# Designing a Nanobody against a Phage-Related Integrase

The target was a putative phage-related integrase from Bacillota, and the chain used here may be only one domain of it. Integrases of this kind cut and rejoin DNA, which lets phage genomes enter and leave a host chromosome.

Target sequence: MQIKNSTKLLLKYDVYARLLKDYLSLDEFNNLSPLTISSRRLTIVSFMNYLGDNGVASIYNCNQKNVTNYLISICNLASSTISGRTFILRHFFNYLYNASYIMYSGNEFYHFIHLMKLDG

The binder was a nanobody, a single antibody domain that reaches its target mainly through three loops, CDR1, CDR2 and CDR3.

Starting design: EVQLVESGGGLVRAGGSLRLSCAASLRLDDPNALLAGWFRQDPGKEREFVAAIDLSDGVTSYPDSVKGRFTISKDNARNAVYLQMNNLKPEDTAVYYCAVIYRNPVTGTPTRYWGQGTQVTVSS

Modelled complex:
Amino acid sequence: MQIKNSTKLLLKYDVYARLLKDYLSLDEFNNLSPLTISSRRLTIVSFMNYLGDNGVASIYNCNQKNVTNYLISICNLASSTISGRTFILRHFFNYLYNASYIMYSGNEFYHFIHLMKLDG
Amino acid sequence: EVQLVESGGGLVRAGGSLRLSCAASLRLDDPNALLAGWFRQDPGKEREFVAAIDLSDGVTSYPDSVKGRFTISKDNARNAVYLQMNNLKPEDTAVYYCAVIYRNPVTGTPTRYWGQGTQVTVSS
């Protein structure tokens, strides 16, 4: 029996809906395959749902700790999946920085991930 | 339009301290004043993130290069953001910029505003 949810992970928190739409509408996505876009959407929705589930009511309240805790929360997944999601989140945070939602760039976010390994 | 003016830069010996100030033309307790931060830049390089503070709850963030030495704070009464820099090193030499993210209350669109910068020079 096919699981119907395999087609799309649902965004649980409406506060993130516009941001998700804006991110996935970036011009650079026009040349990406549908599979790549779907993979990026899955990661961003997974992260946004994690933020909402943990009481982060706005992207402006998102900080380094939220990102590291999200990555800890998925540490049971395959190494390649974690690497793929980390790459996508770095790209997303560069977008957030350039759009003036946050003070950290995606490059700073990559540093934070390295720090998590050192703390672990 | 938000205006930010940095002050407090100067020349200091390695191991010394400086306190930077950033005077803002907006109220920092405004619900639409979301984040404040400090960046620094060497000529010909990209600006480097140094510190941030969430203006609603006071939570701070720092990269490892300054963690434990630098402290960002705010004073709502003075509409000012501060950077206390202790145990300064020659590699901290840079122009330091204040930044604020303010959300337009009508459109909801965030904008990052920059100050003009203040020079910090740390001599060995």

Residues are numbered sequentially along each chain as shown, not by an antibody scheme. The structures and the binding outcomes in these notes were all computed by a model; none was measured in a laboratory.

The starting design sat on a surface rich in aromatic and greasy side chains. Target Tyr60, Asn61, Tyr97 and Glu108 lay in helices, while target Ser100, Tyr101, Ile102, Met103 and Tyr104 formed a loop. Met103 was the hub: binder Leu35 (CDR1), Phe39 and Phe49 (framework), Ala52 (CDR2), and Ala99 and Ile101 (CDR3) all packed against it. Binder Leu34 and Pro110 packed on Tyr60. Polar contacts framed this core, with binder Asp54 hydrogen-bonding to Asn61, and the side chain of binder Arg112 hydrogen-bonding to the backbone of Tyr97 and Ile102.

Each mutant below was built on the working design, meaning the best one so far, and compared with it.

1. The first mutant carried Ala36Trp/Pro110Leu, in CDR1 and CDR3. It was far less likely to bind, by the model, and the working design stayed as it was. Ala36 had made only slight contact with target Met103, whereas Pro110 had packed on Tyr60, Ser100 and Tyr101. The model found no placement it trusted for the mutant, so its new contacts cannot be read. Tryptophan is much bulkier than alanine and may not have fitted, but the two substitutions came together and neither can be blamed alone.

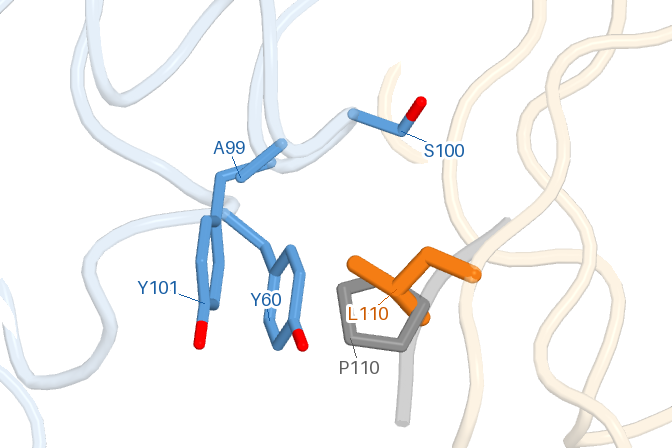
Close-up of Pro110Leu, with the old side chain in gray, the new one in orange, and target Tyr60, Ala99, Ser100 and Tyr101 in blue. These views use one predicted model apiece and draw its polar contacts as dashes; only those that persist from model to model count as bonds in the text.

2. Arg103Glu reversed a charge in CDR3. By the model, this mutant was far less likely to bind than the working design, which was kept. Arg103 had only brushed target Tyr60, and the mutant's own position was left uncertain. So light a contact does not explain so large a loss.

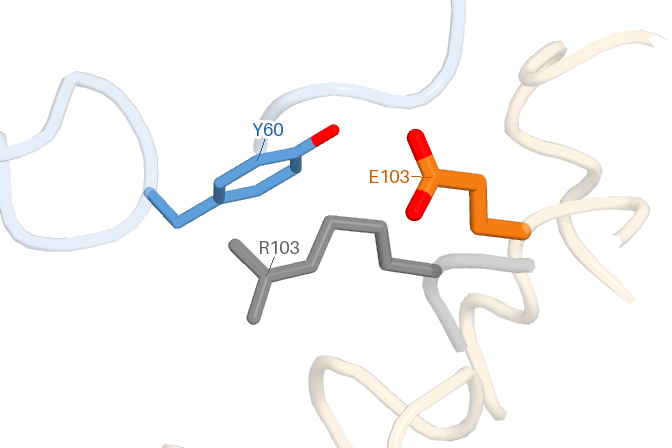
Close-up of Arg103Glu, with target Tyr60 drawn.

3. Leu35Glu placed a negative charge in CDR1. The model judged the mutant far less likely to bind, and it was not carried forward. Leu35 had packed on target Met103, in the greasy centre of the interface. No reliable pose came back for the glutamate version. A likely reason is that a charged side chain is poorly suited to a nonpolar contact of this kind.

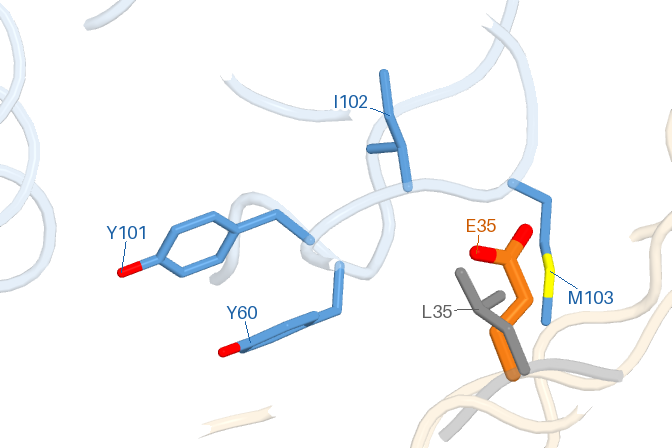
Close-up of Leu35Glu, with target Tyr60, Tyr101, Ile102 and Met103 drawn.

4. Ala99Tyr put a large aromatic residue at the start of CDR3. The result was a mutant far less likely to bind, by the model, so the working design was unchanged. Ala99 had packed on target Met103, and the model could not place the tyrosine version with confidence. The inference is one of size: the small alanine probably sat where there was little room for a ring.

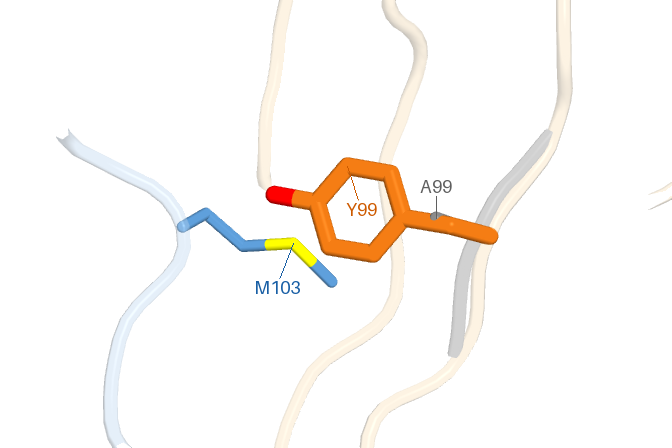
Close-up of Ala99Tyr, the mutant laid onto the earlier design's pose, with target Met103 drawn.

5. Asp57Asn/Thr109Tyr changed one residue in CDR2 and one in CDR3, neither of which had a steady contact with the target. This mutant was far more likely to bind, by the model, and became the working design. Asn57 now lightly touched target Asn61. Tyr109 did much more: it packed on Arg18 and Asp22, two helical residues of the target not contacted before, and hydrogen-bonded to Asp22. Beside it, the backbone of binder Gly108 hydrogen-bonded to Arg18. Phe49 lost its packing on Glu108. The new contacts cluster around Tyr109, which suggests it mattered more, though the pair was not separated here.

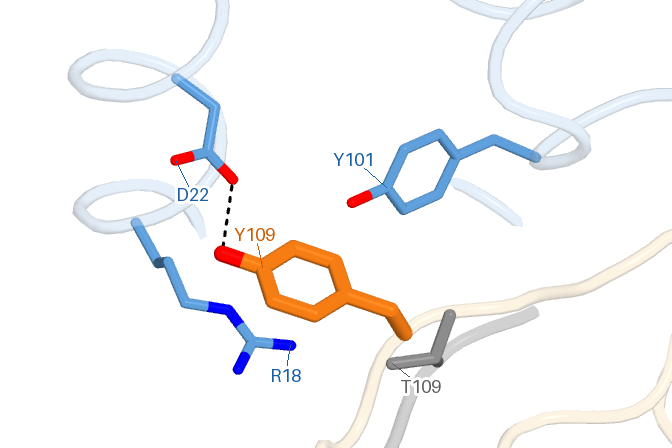
Close-up of Thr109Tyr, with target Arg18, Asp22 and Tyr101 drawn.

6. Tyr109Ile replaced the new tyrosine with a greasy, non-aromatic residue. The model rated this mutant far less likely to bind, and the working design stood. Tyr109 had packed on target Arg18 and Asp22 and hydrogen-bonded to Asp22; with isoleucine, no dependable pose emerged. Isoleucine has neither a ring nor a polar group, so it could not have replaced the hydrogen bond.

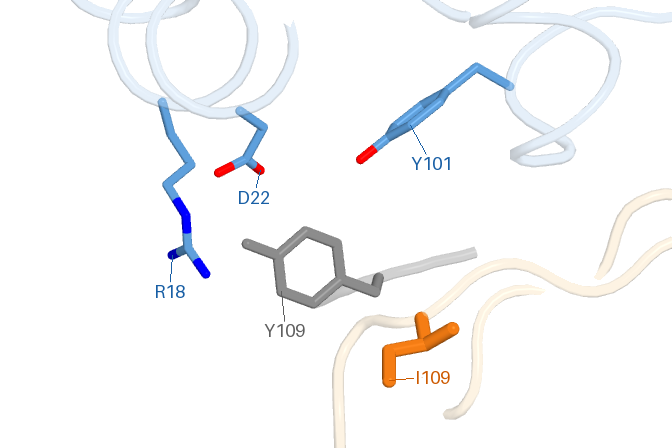
Close-up of Tyr109Ile, with target Arg18, Asp22 and Tyr101 drawn.

7. Arg103Glu was tried in the new working design. This time the mutant was about as likely to bind, by the model, and the working design was retained. Arginine had barely met target Tyr60, while glutamate hydrogen-bonded to it. The same substitution had been far worse in the starting design. Perhaps the contacts gained since then made the binder more tolerant, but the contacts do not prove it.

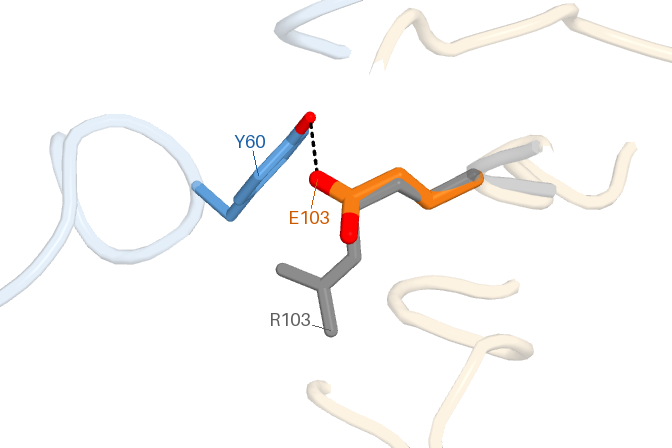
Close-up of Arg103Glu in the later design, with target Tyr60 drawn.

8. Ala33Val enlarged a small CDR1 residue. The mutant was more likely to bind, by the model, and was adopted as the working design. Neither alanine nor valine had a steady contact with the target, so the contacts do not explain the gain. An effect within the binder itself is possible, but nothing here shows one.

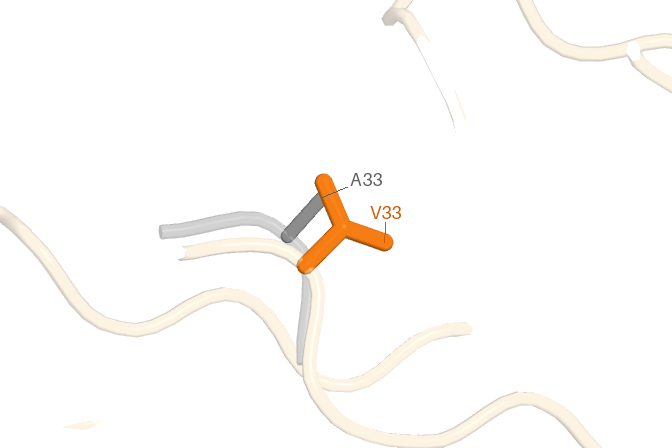
Close-up of Ala33Val, where no target residue is close enough to be drawn.

9. Tyr109Phe kept the ring and removed its hydroxyl group. That made the mutant far less likely to bind, by the model, and it was set aside. Phenylalanine still packed on target Arg18, but the hydrogen bond to Asp22 was gone, as was the one from the backbone of binder Gly108 to Arg18. The ring alone was evidently not enough in the model, which points to the polar hydroxyl as part of tyrosine's value.

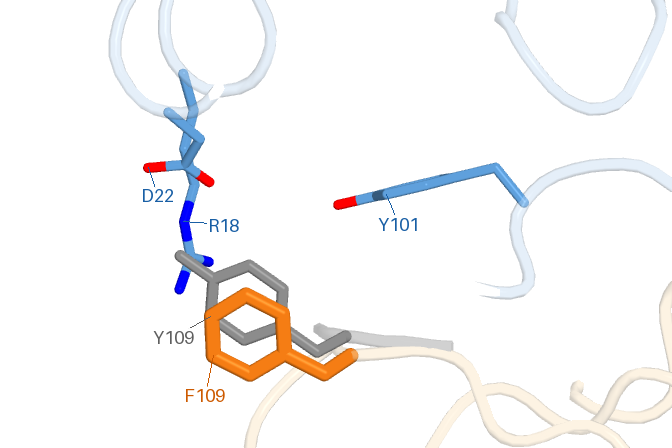
Close-up of Tyr109Phe, with target Arg18, Asp22 and Tyr101 drawn.

10. Thr107Tyr/Arg112Ile altered two CDR3 positions. The pair was far less likely to bind, by the model, and the working design remained. Thr107 had used its backbone to hydrogen-bond to target Arg18. The side chain of Arg112 had hydrogen-bonded to the backbone of Tyr97 and Ile102 and packed on Tyr97 and Ser100. The mutant had no trustworthy pose. Isoleucine cannot form side-chain hydrogen bonds, which may have contributed, but the two changes were not tested apart.

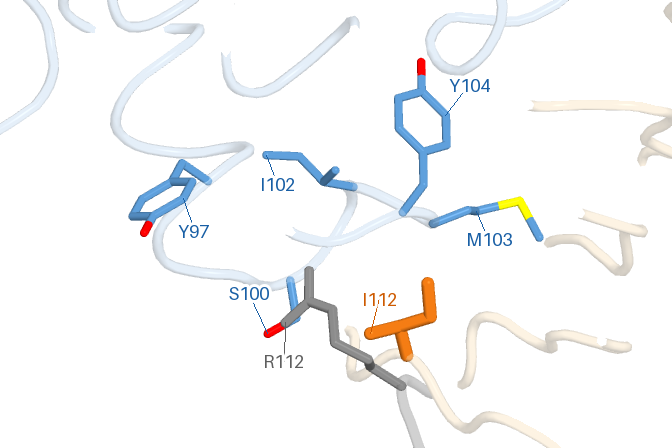
Close-up of Arg112Ile, with target Tyr97, Ser100, Ile102, Met103 and Tyr104 drawn.

11. Ile101Leu exchanged two greasy residues of equal size in CDR3. Even so, the model called the mutant far less likely to bind, and the working design did not change. Ile101 had packed on target Ser100, Tyr101, Ile102 and Met103. With leucine the predicted position was no longer certain. The two side chains differ only in where they branch, so the result hints at a close fit, though the contacts cannot confirm it.

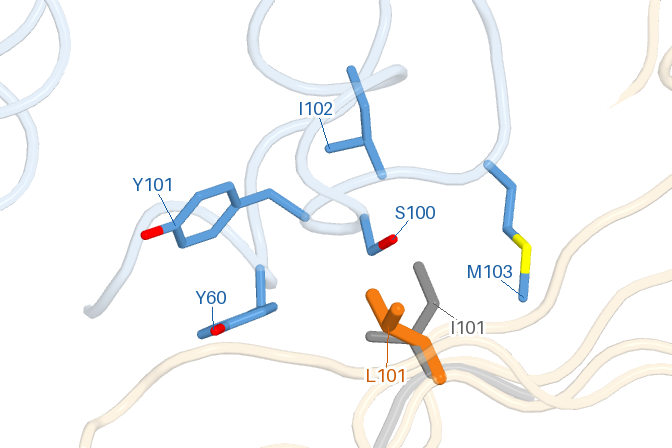
Close-up of Ile101Leu, the mutant laid onto the earlier design's pose, with target Tyr60, Ser100, Tyr101, Ile102 and Met103 drawn.

12. Tyr109Gln kept a polar group and gave up the ring. The mutant was far less likely to bind, by the model, and was dropped. Glutamine made no steady contact with the target, so the packing on Arg18 and Asp22 and the hydrogen bond to Asp22 all vanished. The backbone hydrogen bonds from binder Thr107 and Gly108 to Arg18 went too. Polarity without an aromatic ring seems not to have been sufficient.

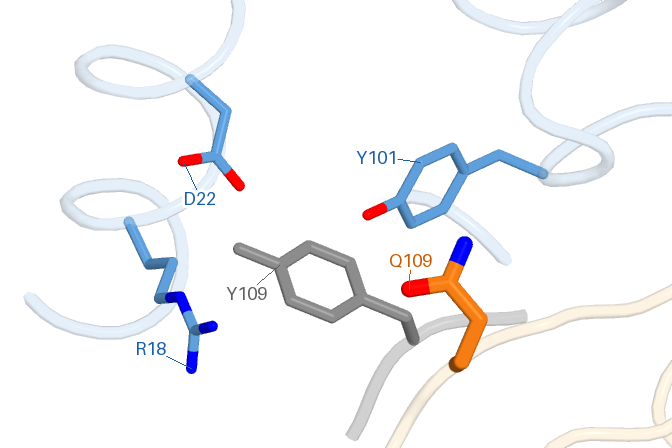
Close-up of Tyr109Gln, with target Arg18, Asp22 and Tyr101 drawn.

13. Ser56Arg/Ser61Arg brought two positive charges into CDR2. The mutant was less likely to bind, by the model, and the working design held its place. Ser56 had hydrogen-bonded to target Asn61; Arg56 had no steady contact, and the hydrogen bond from binder Asp54 to Asn61 was also lost. Arg61, by contrast, gained contacts: it packed on Asn63 and Tyr104 and hydrogen-bonded to Tyr104 and to the backbone of Cys62. The gains evidently did not make up for the losses, but the share of each substitution is unknown.

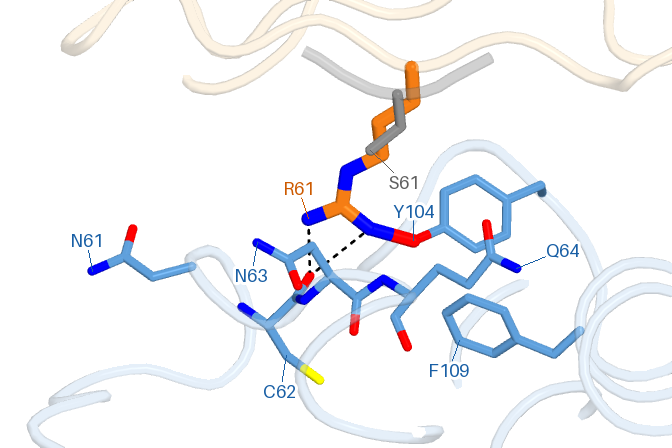
Close-up of Ser61Arg, with target Asn61, Cys62, Asn63, Gln64, Tyr104 and Phe109 drawn.

14. Gly37Ala added a single methyl group in CDR1. By the model the mutant was far less likely to bind, so it was not kept. Ala37 packed on target Met103, which Gly37 had scarcely met, and Tyr109 gained a hydrogen bond to Arg18. Yet Phe39 lost its packing on Tyr97, and Phe49 and Ala52 lost theirs on Met103. The added bulk probably disturbed its neighbours' contacts.

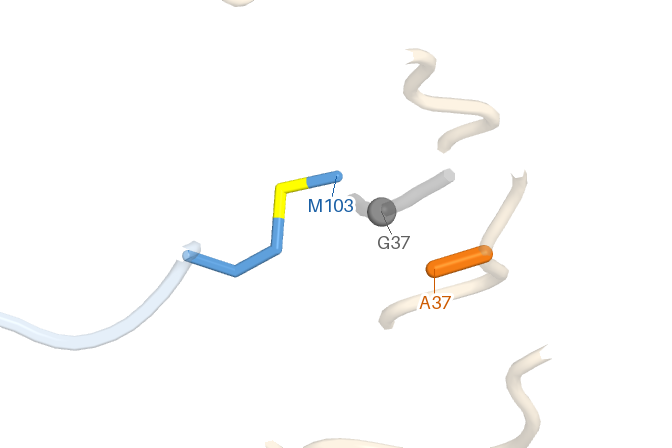
Close-up of Gly37Ala, with target Met103 drawn.

15. Gly37Ala/Arg103Leu combined that CDR1 change with a greasy residue in CDR3. The mutant was far less likely to bind, by the model, leaving the working design in place. Its pose was too uncertain to yield contacts. Gly37Ala had been just as unfavourable alone, so this result says little about leucine at position 103.

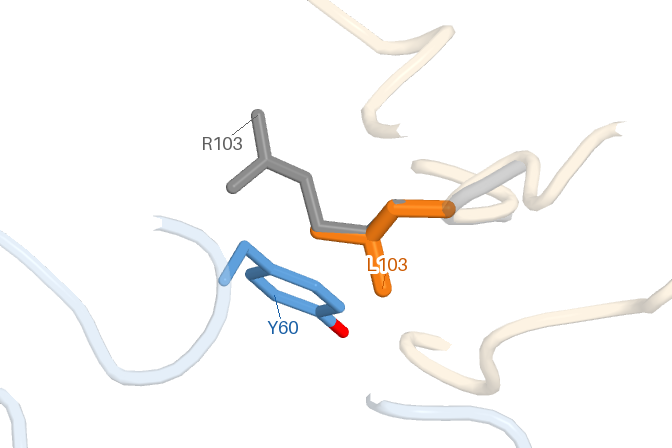
Close-up of Arg103Leu, the mutant laid onto the earlier design's pose, with target Tyr60 drawn.

16. Leu34Lys swapped a greasy CDR1 residue for a long, positively charged one. The model found the mutant more likely to bind, and it became the working design. Lysine still packed on target Tyr60, as leucine had, and binder Arg103 now packed there as well. A positive charge can interact favourably with an aromatic ring, which may be why lysine suited this spot.

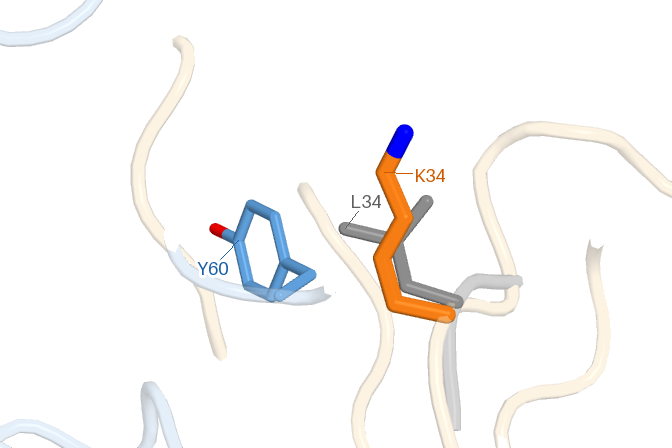
Close-up of Leu34Lys, with target Tyr60 drawn.

17. Lys34Ala cut the new lysine back to a small, uncharged residue. The mutant was less likely to bind, by the model, and the working design kept its lysine. Alanine still packed on target Tyr60, but a backbone hydrogen bond from binder Arg112 to Ser100 disappeared. The loss fits the idea that lysine's length and charge were useful beside Tyr60.

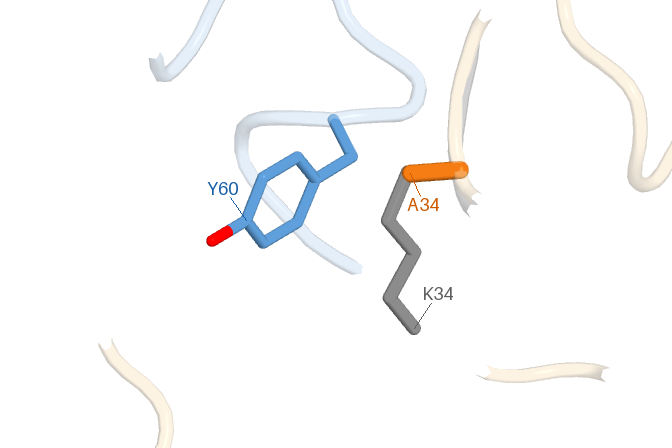
Close-up of Lys34Ala, with target Tyr60 drawn.

18. Ala52Tyr introduced a large aromatic residue in CDR2. The mutant was about as likely to bind, by the model, so the working design was not replaced. Alanine had packed on target Met103; tyrosine did the same and also packed on Tyr104. The extra contact brought no predicted benefit, and the contacts do not say why.

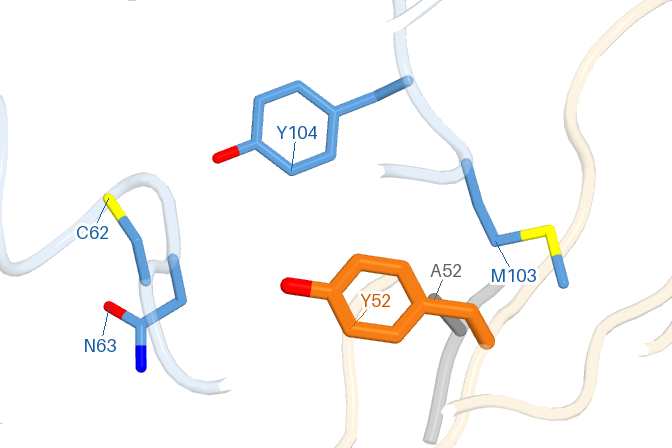
Close-up of Ala52Tyr, with target Cys62, Asn63, Met103 and Tyr104 drawn.

The best design overall was therefore the mutant from paragraph 16, which differed from the start by Ala33Val/Leu34Lys/Asp57Asn/Thr109Tyr. It was far more likely to bind than the starting design, by the model, and its pose was predicted with confidence.

Final design: EVQLVESGGGLVRAGGSLRLSCAASLRLDDPNVKLAGWFRQDPGKEREFVAAIDLSNGVTSYPDSVKGRFTISKDNARNAVYLQMNNLKPEDTAVYYCAVIYRNPVTGYPTRYWGQGTQVTVSS

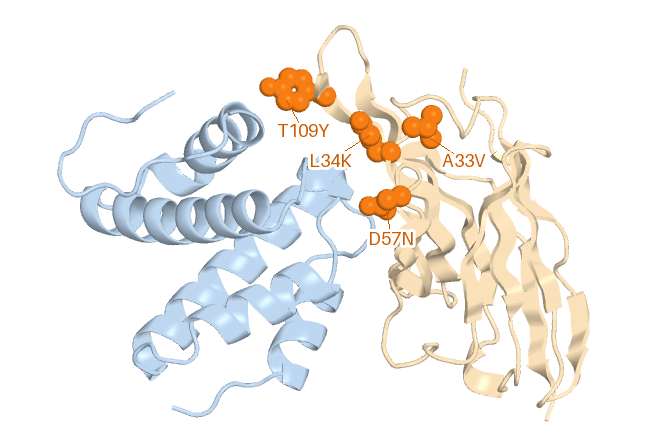
The whole final complex, with the target in pale blue, the binder in pale orange, and the side chains that differ from the start as orange spheres.

What did this target want from a binder? The predictions favored a greasy core around target Met103, built from binder Leu35, Phe39, Phe49, Ala52, Ala99 and Ile101. Within it, they disfavored a negative charge at position 35, a bulky ring at 99, and even the modest change from isoleucine to leucine at 101. Position 37 was best left as glycine. Position 52 was more forgiving, accepting tyrosine without gain or loss.

At the edge of the site, the predictions favored tyrosine at 109, facing target Arg18 and Asp22. Isoleucine, phenylalanine and glutamine all fared far worse there, which suggests that the ring and the hydroxyl were needed together. Next to target Tyr60, lysine at 34 was preferred to both leucine and alanine. Arginine at 103 is a reasonable choice, but glutamate's effect there depended on the rest of the design.

Some lessons remain tentative. Arg112 and Pro110 made many contacts and are sensible to keep, but each was changed only alongside another residue. The same holds for Ser56, whose hydrogen bond to target Asn61 was lost in a double mutant, and for Asp57Asn, which arrived with Thr109Tyr. Valine at 33 was favored for reasons the contacts do not show.

The general lesson is that more contacts did not always mean a better prediction. Arg61, Ala37 and Tyr52 each added contacts, and none of those mutants improved on the working design. For this target, the predictions favor preserving the packed centre and adding well-matched polar and aromatic contacts around it.